# Mutations in a minibinder against ribosomal protein bL21

The target is the bacterial large ribosomal subunit protein bL21.

Target sequence: MFAVFESGGKQHRVAEGEVVRLERLDGAPGDTIVFDRVLMIAEGDDVAIGEPLVEGGQVTGEVVGQGRGKKIRVIKFKRRKNYLRKKGHRQAFTDVRITAINR

Starting binder sequence: QEEEEDDAEAGASGSPATRIRRLRRAMRKIMNLFRENAEEYAKEPELVRRTKRAYRRHERRIAAQ

All structures and effects described here come from computer predictions assessed at the interface, and none has been measured.

## Around the target's R13 and E6

The first variant changes E to I at position 44, in a binder loop, and predicted binding is much weaker. In the starting design, which serves as the parent sequence, E44 forms a salt bridge with the target's R13. Isoleucine cannot pair with that charge, which probably explains the loss, although the variant cannot be placed reliably on the target.

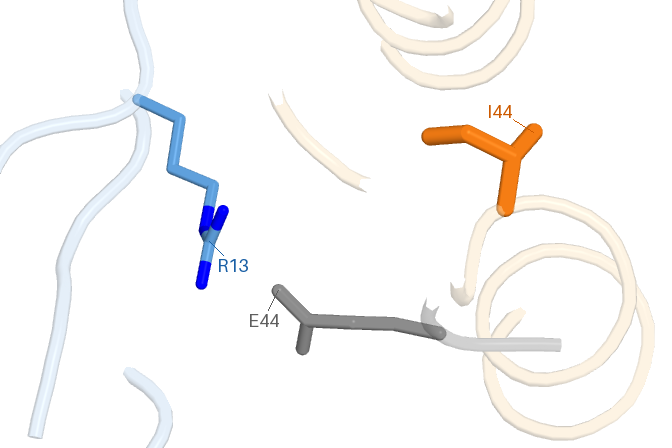
E to I at position 44, laid onto the parent's pose, with the old side chain in gray, the new one in orange and the target's R13 in blue. Throughout, dashed lines are the polar contacts of just the one model drawn; the text follows the consensus of the predictions, so the two can differ.

With Y to D at position 41, in the binder's helix 3, computed binding is essentially unchanged. The tyrosine rests against the target's R13, whereas the aspartate forms a salt bridge with it. The charge pair seems only to make up for the lost ring packing, and the parent sequence keeps Y41.

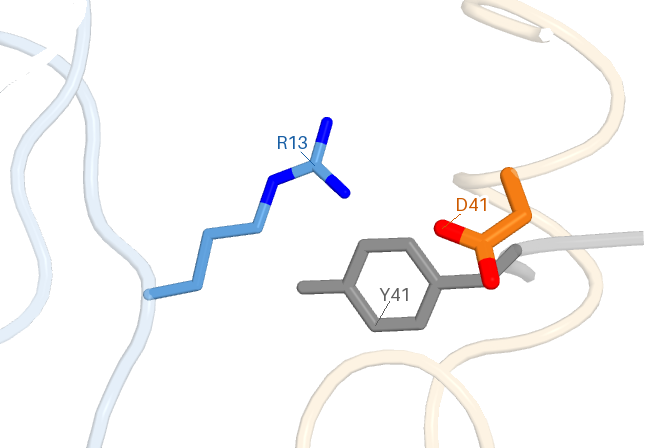
Y to D at position 41, beside the target's R13.

Changing K to E at position 29, in helix 2, weakens predicted binding. The lysine forms a salt bridge with the target's E6 and lies against its Q11. The variant has no dependable modelled position, but the likely cost is the loss of a positive partner for E6.

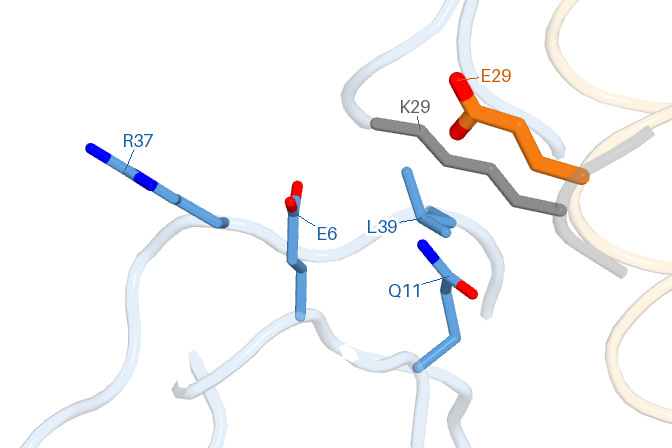
K to E at position 29, with the target's E6, Q11, R37 and L39.

## The edge at E51 and the face of the target's strands

Computed binding goes down with I to R at position 62, in helix 4. The isoleucine only grazes the target's E51. An arginine might be expected to pair with that glutamate, but the predicted complex is too uncertain to show whether it does.

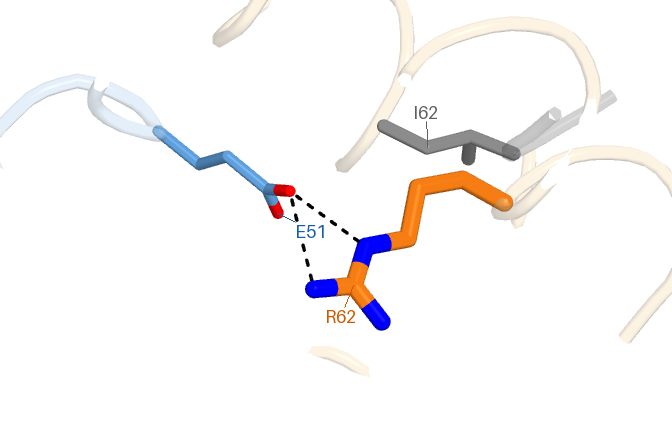
I to R at position 62, near the target's E51.

The mutation I to Y at position 30, in helix 2, makes predicted binding far weaker. The binder's I30 sits on a hydrophobic patch formed by the target's V4, L39 and M40. No clear binding arrangement emerges with tyrosine, whose larger ring and polar tip may not fit that space.

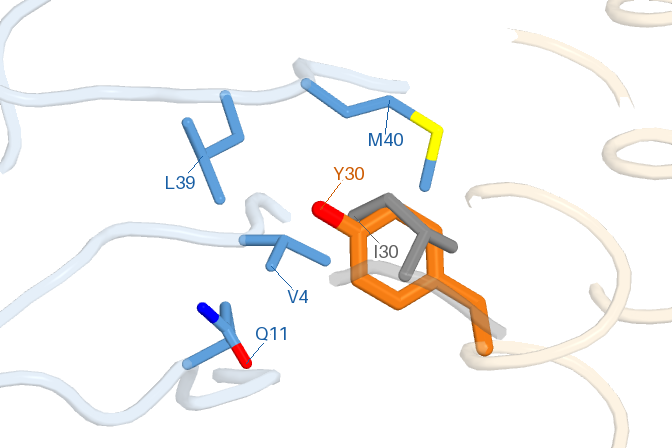
I to Y at position 30, with the target's V4, Q11, L39 and M40.

A variant with I to K at position 62 lowers computed binding. The light touch of isoleucine on the target's E51 again gives way to an uncertain complex. Neither positive side chain helps despite the nearby acid, and the contacts do not explain why isoleucine does better.

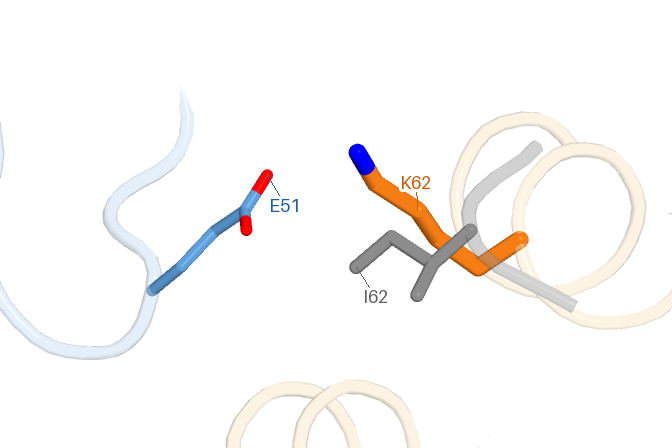
I to K at position 62, near the target's E51.

Predicted binding is weaker for K to H at position 29. The lysine's contacts with the target's E6 and Q11 have no trustworthy counterpart in the variant's model. Histidine is shorter and mostly neutral, so together with the glutamate result this suggests that losing the long, positive side chain is enough to hurt. The parent sequence is still the starting design.

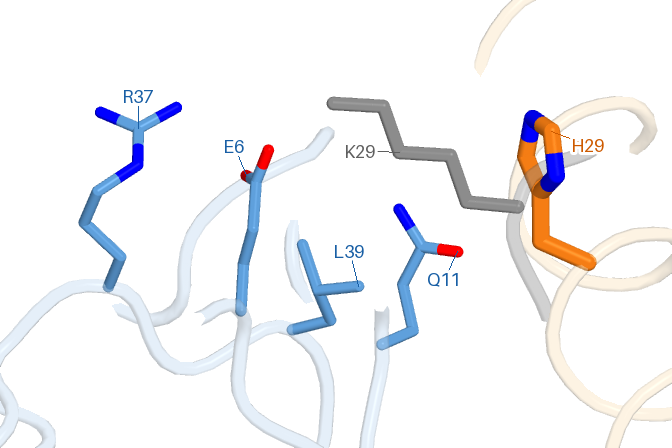
K to H at position 29, with the target's E6, Q11, R37 and L39.

## The surface around the target's R13, M40 and Q11

With Y to F at position 41, computed binding goes up. Both rings lie against the target's R13, and they differ only by a hydroxyl. Elsewhere, the binder's L23 and I62 come to rest on the target's E51, while its A54 leaves the target's V47. The gain may reflect a small shift in how the binder sits, since the local contact does not explain it. F41 becomes part of the parent sequence.

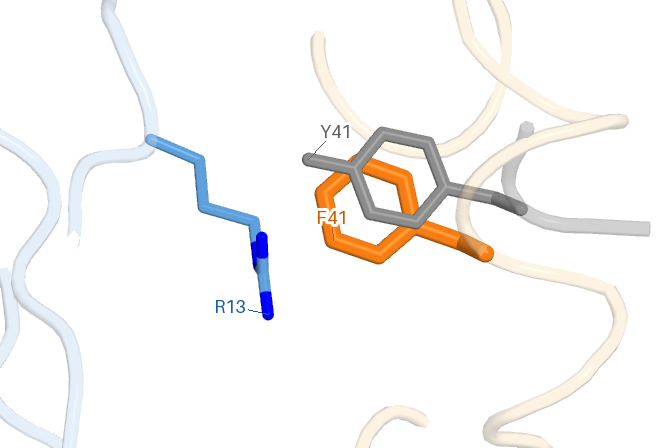
Y to F at position 41, beside the target's R13.

Changing T to G at position 51, in helix 4, sends computed binding sharply down. The threonine presses against the target's M40, and with glycine the binder's placement becomes unreliable. Glycine has no side chain to cover the methionine and also tends to destabilize helices, so either effect could contribute. The binder keeps T51.

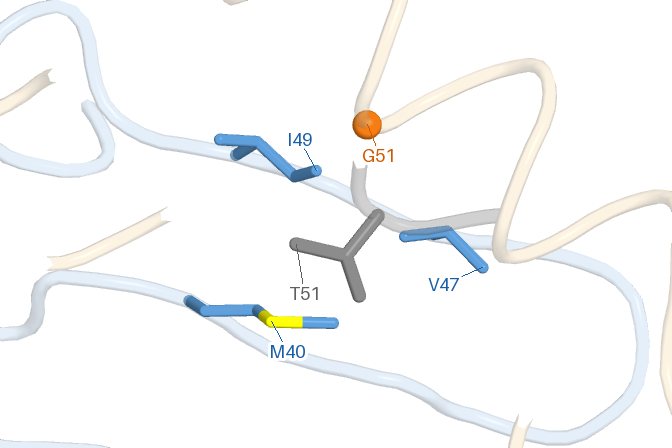
T to G at position 51, with the target's M40, V47 and I49.

Predicted binding is much stronger with L to F at position 47, also in helix 4. Where the leucine touches the target's F2, the phenylalanine reaches its R13. The binder's L33 also gains contact with the target's H12, although some packing on the target's E51 and D45 is lost. A broad aromatic ring can lie along an arginine side chain, and it plausibly fills this site better than leucine. The parent sequence now carries F41 and F47.

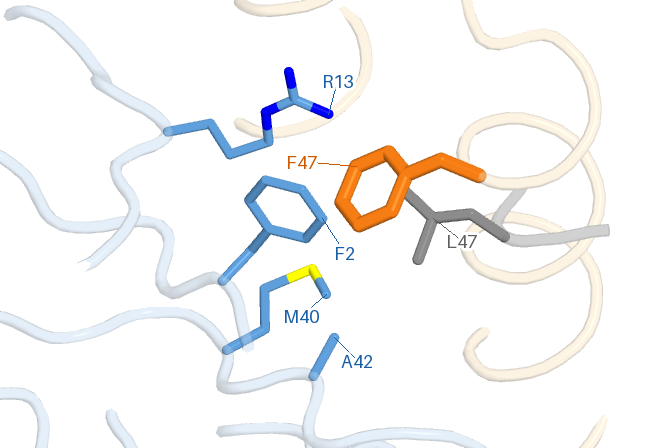
L to F at position 47, with the target's F2, R13, M40 and A42.

The mutation N to Q at position 32, in helix 2, strengthens predicted binding. The asparagine makes a hydrogen bond to the target's Q11, which the longer glutamine hardly contacts, so the benefit is probably indirect. The binder's R19, L23 and L33 gain packing on the target's E51, I49 and R13, respectively. Meanwhile the binder's I30 draws away from the target's V4, and its Y55 and H58 stop packing against the target's I49. Q32 is carried forward with both phenylalanines.

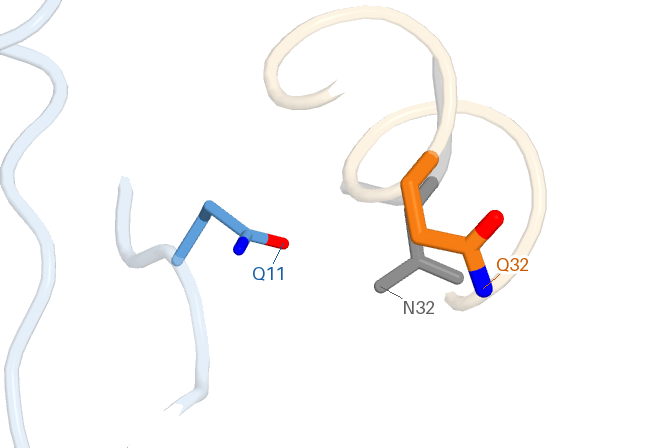
N to Q at position 32, beside the target's Q11.

## The target's acidic loops and neighboring strands

For R to K at position 50, in helix 4, computed binding goes down. In the parent sequence, the arginine lies against the target's D45 and forms a salt bridge with it. The lysine instead makes a hydrogen bond to the backbone of the target's G44 and touches its V47. Positive charge alone appears insufficient, and arginine's reach and broad guanidinium group may be what engages D45.

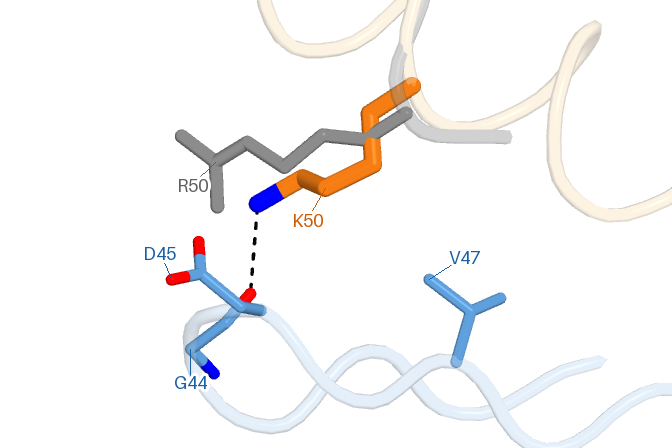
R to K at position 50, with the target's G44, D45 and V47.

A variant with R to E at position 22, in helix 2, has far weaker predicted binding. The arginine lies across the target's E51 and P52, whereas the glutamate touches only P52. Across the interface, the salt bridge from the binder's E44 to the target's R13 also disappears. Losing a long, positive side chain beside the acidic E51 is a likely cause.

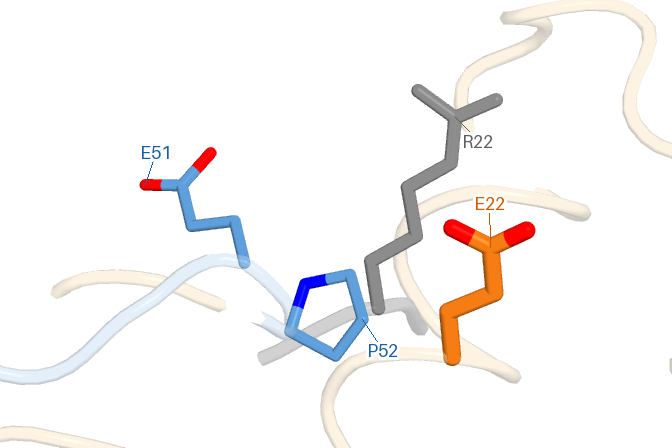
R to E at position 22, with the target's E51 and P52.

Restoring the starting residue with F to L at position 47 lowers computed binding greatly. In this parent sequence the phenylalanine spans the target's F2, R13 and M40, while leucine reaches only F2. The binder's R19 and R22 also lose their packing on the target loop that carries E51. The ring is thus favored with either N or Q at binder position 32, probably because it bridges a site that leucine only partly fills.

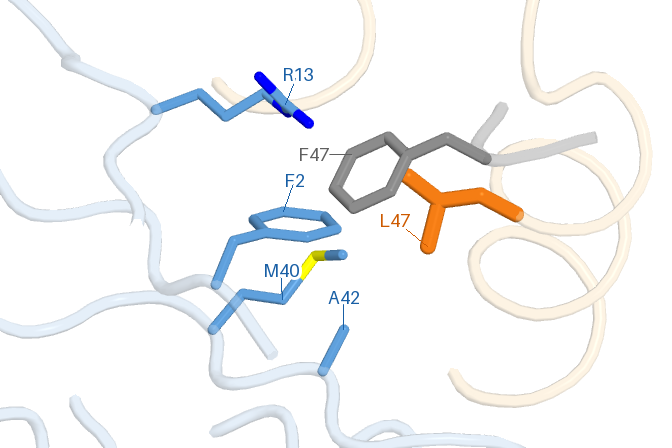
F to L at position 47, with the target's F2, R13, M40 and A42.

Predicted binding is much weaker with R to F at position 22. Like glutamate, phenylalanine keeps the contact with the target's P52 and loses the one with its E51. Since a neutral residue also does poorly, charge repulsion cannot be the whole explanation, and the absence of arginine next to E51 fits both results. The binder keeps R22.

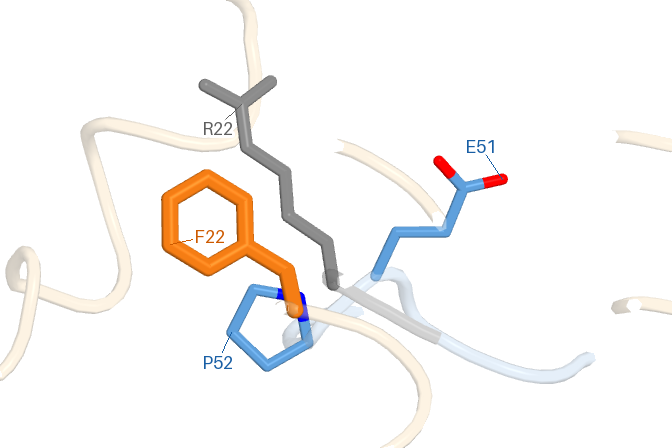
R to F at position 22, with the target's E51 and P52.

Changing H to K at position 58, in helix 4, leaves computed binding about level. Both side chains make a hydrogen bond to the backbone of the target's I49 and rest against its E51. Lysine replaces the histidine's hydrogen bond to E51 with a salt bridge, apparently an even trade, and the parent sequence retains H58.

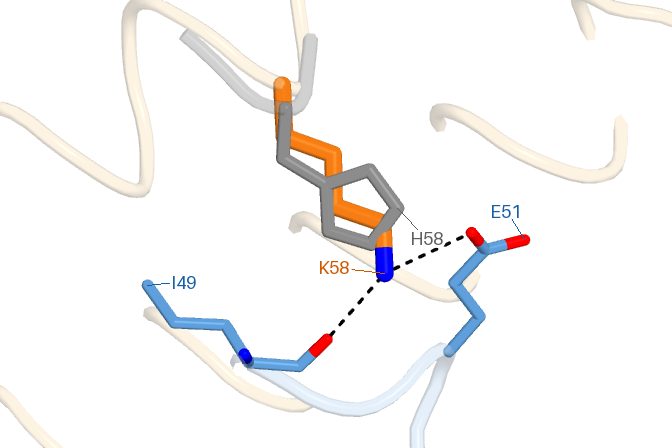
H to K at position 58, with the target's I49 and E51.

The mutation R to Y at position 50 weakens predicted binding. The tyrosine settles against the target's A42, giving up the arginine's packing and salt bridge with the target's D45. The binder's I30 also loses contact with the target's M40. As with lysine, the new contacts seem not to compensate for leaving D45.

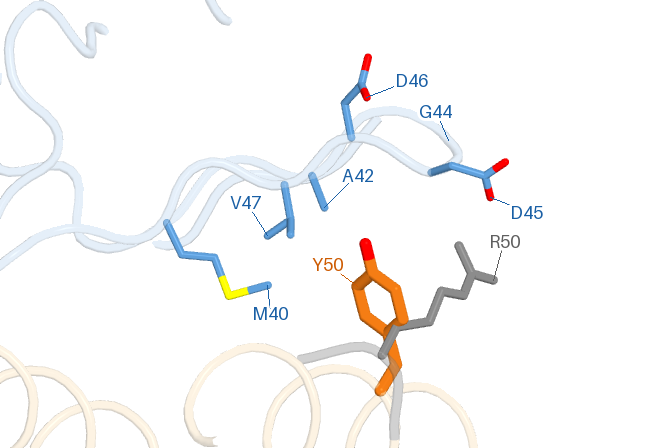
R to Y at position 50, with nearby target residues including M40, A42 and D45.

With E to D at position 40, in helix 3, computed binding drops steeply. The glutamate forms a salt bridge with the target's R13, whereas the aspartate makes no consistent contact with the target. The binder's L33 loses its packing on R13 as well. The charge is the same, so the likely problem is reach, aspartate being shorter by one methylene group.

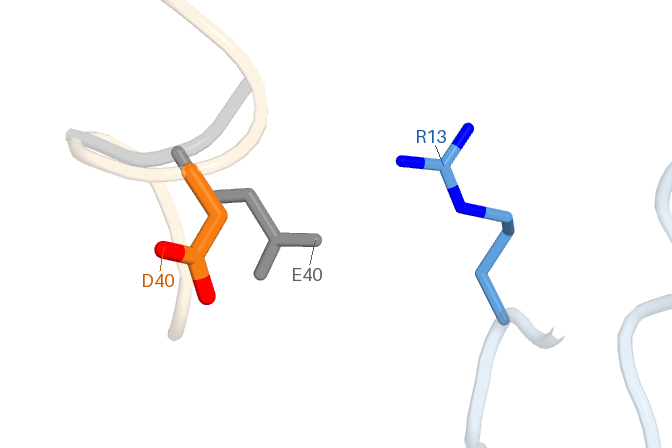
E to D at position 40, near the target's R13.

## The interface as a whole

The best design overall combines Y to F at position 41, L to F at position 47 and N to Q at position 32. Its predicted binding is much stronger than that of the starting design, and its interface is modelled with confidence.

Final binder sequence: QEEEEDDAEAGASGSPATRIRRLRRAMRKIMQLFRENAEEFAKEPEFVRRTKRAYRRHERRIAAQ

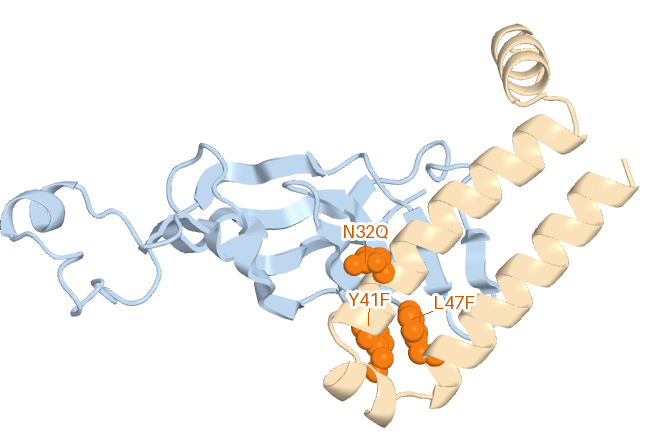
The whole final complex, with the target in pale blue, the binder in pale orange and the side chains that differ from the start as orange spheres.

The predictions favor a binder that surrounds the target's R13 with both acids and aromatic rings. Glutamates at binder positions 40 and 44 supply the salt bridges, and phenylalanine at 47 links R13 to the target's F2 and M40. Phenylalanine at binder position 41 and glutamine at 32 are also preferred, for less clear reasons. On the target's strands, the models favor close packing by the binder's I30 and T51 against the target's M40. The binder's L33 lies across the target's V4 and Q11 to R13, although no variant tests it.

Beside the target's acidic residues, the predictions favor long, positive side chains on the binder: lysine at 29 for E6, arginine at 50 for D45 and arginine at 22 for E51. Binder position 58 accepts either histidine or lysine, each donating a hydrogen bond to the backbone of the target's I49.

The binder changes predicted to weaken binding are shortening the acid at 40, removing it at 44, and putting tyrosine at 30, leucine at 47 or glycine at 51. The models also argue against giving up the positive charge at 22 or 29, or adding one at 62. Even a mutation that preserves charge can lower computed binding, as at positions 40 and 50, where the new side chain no longer meets its partner on the target.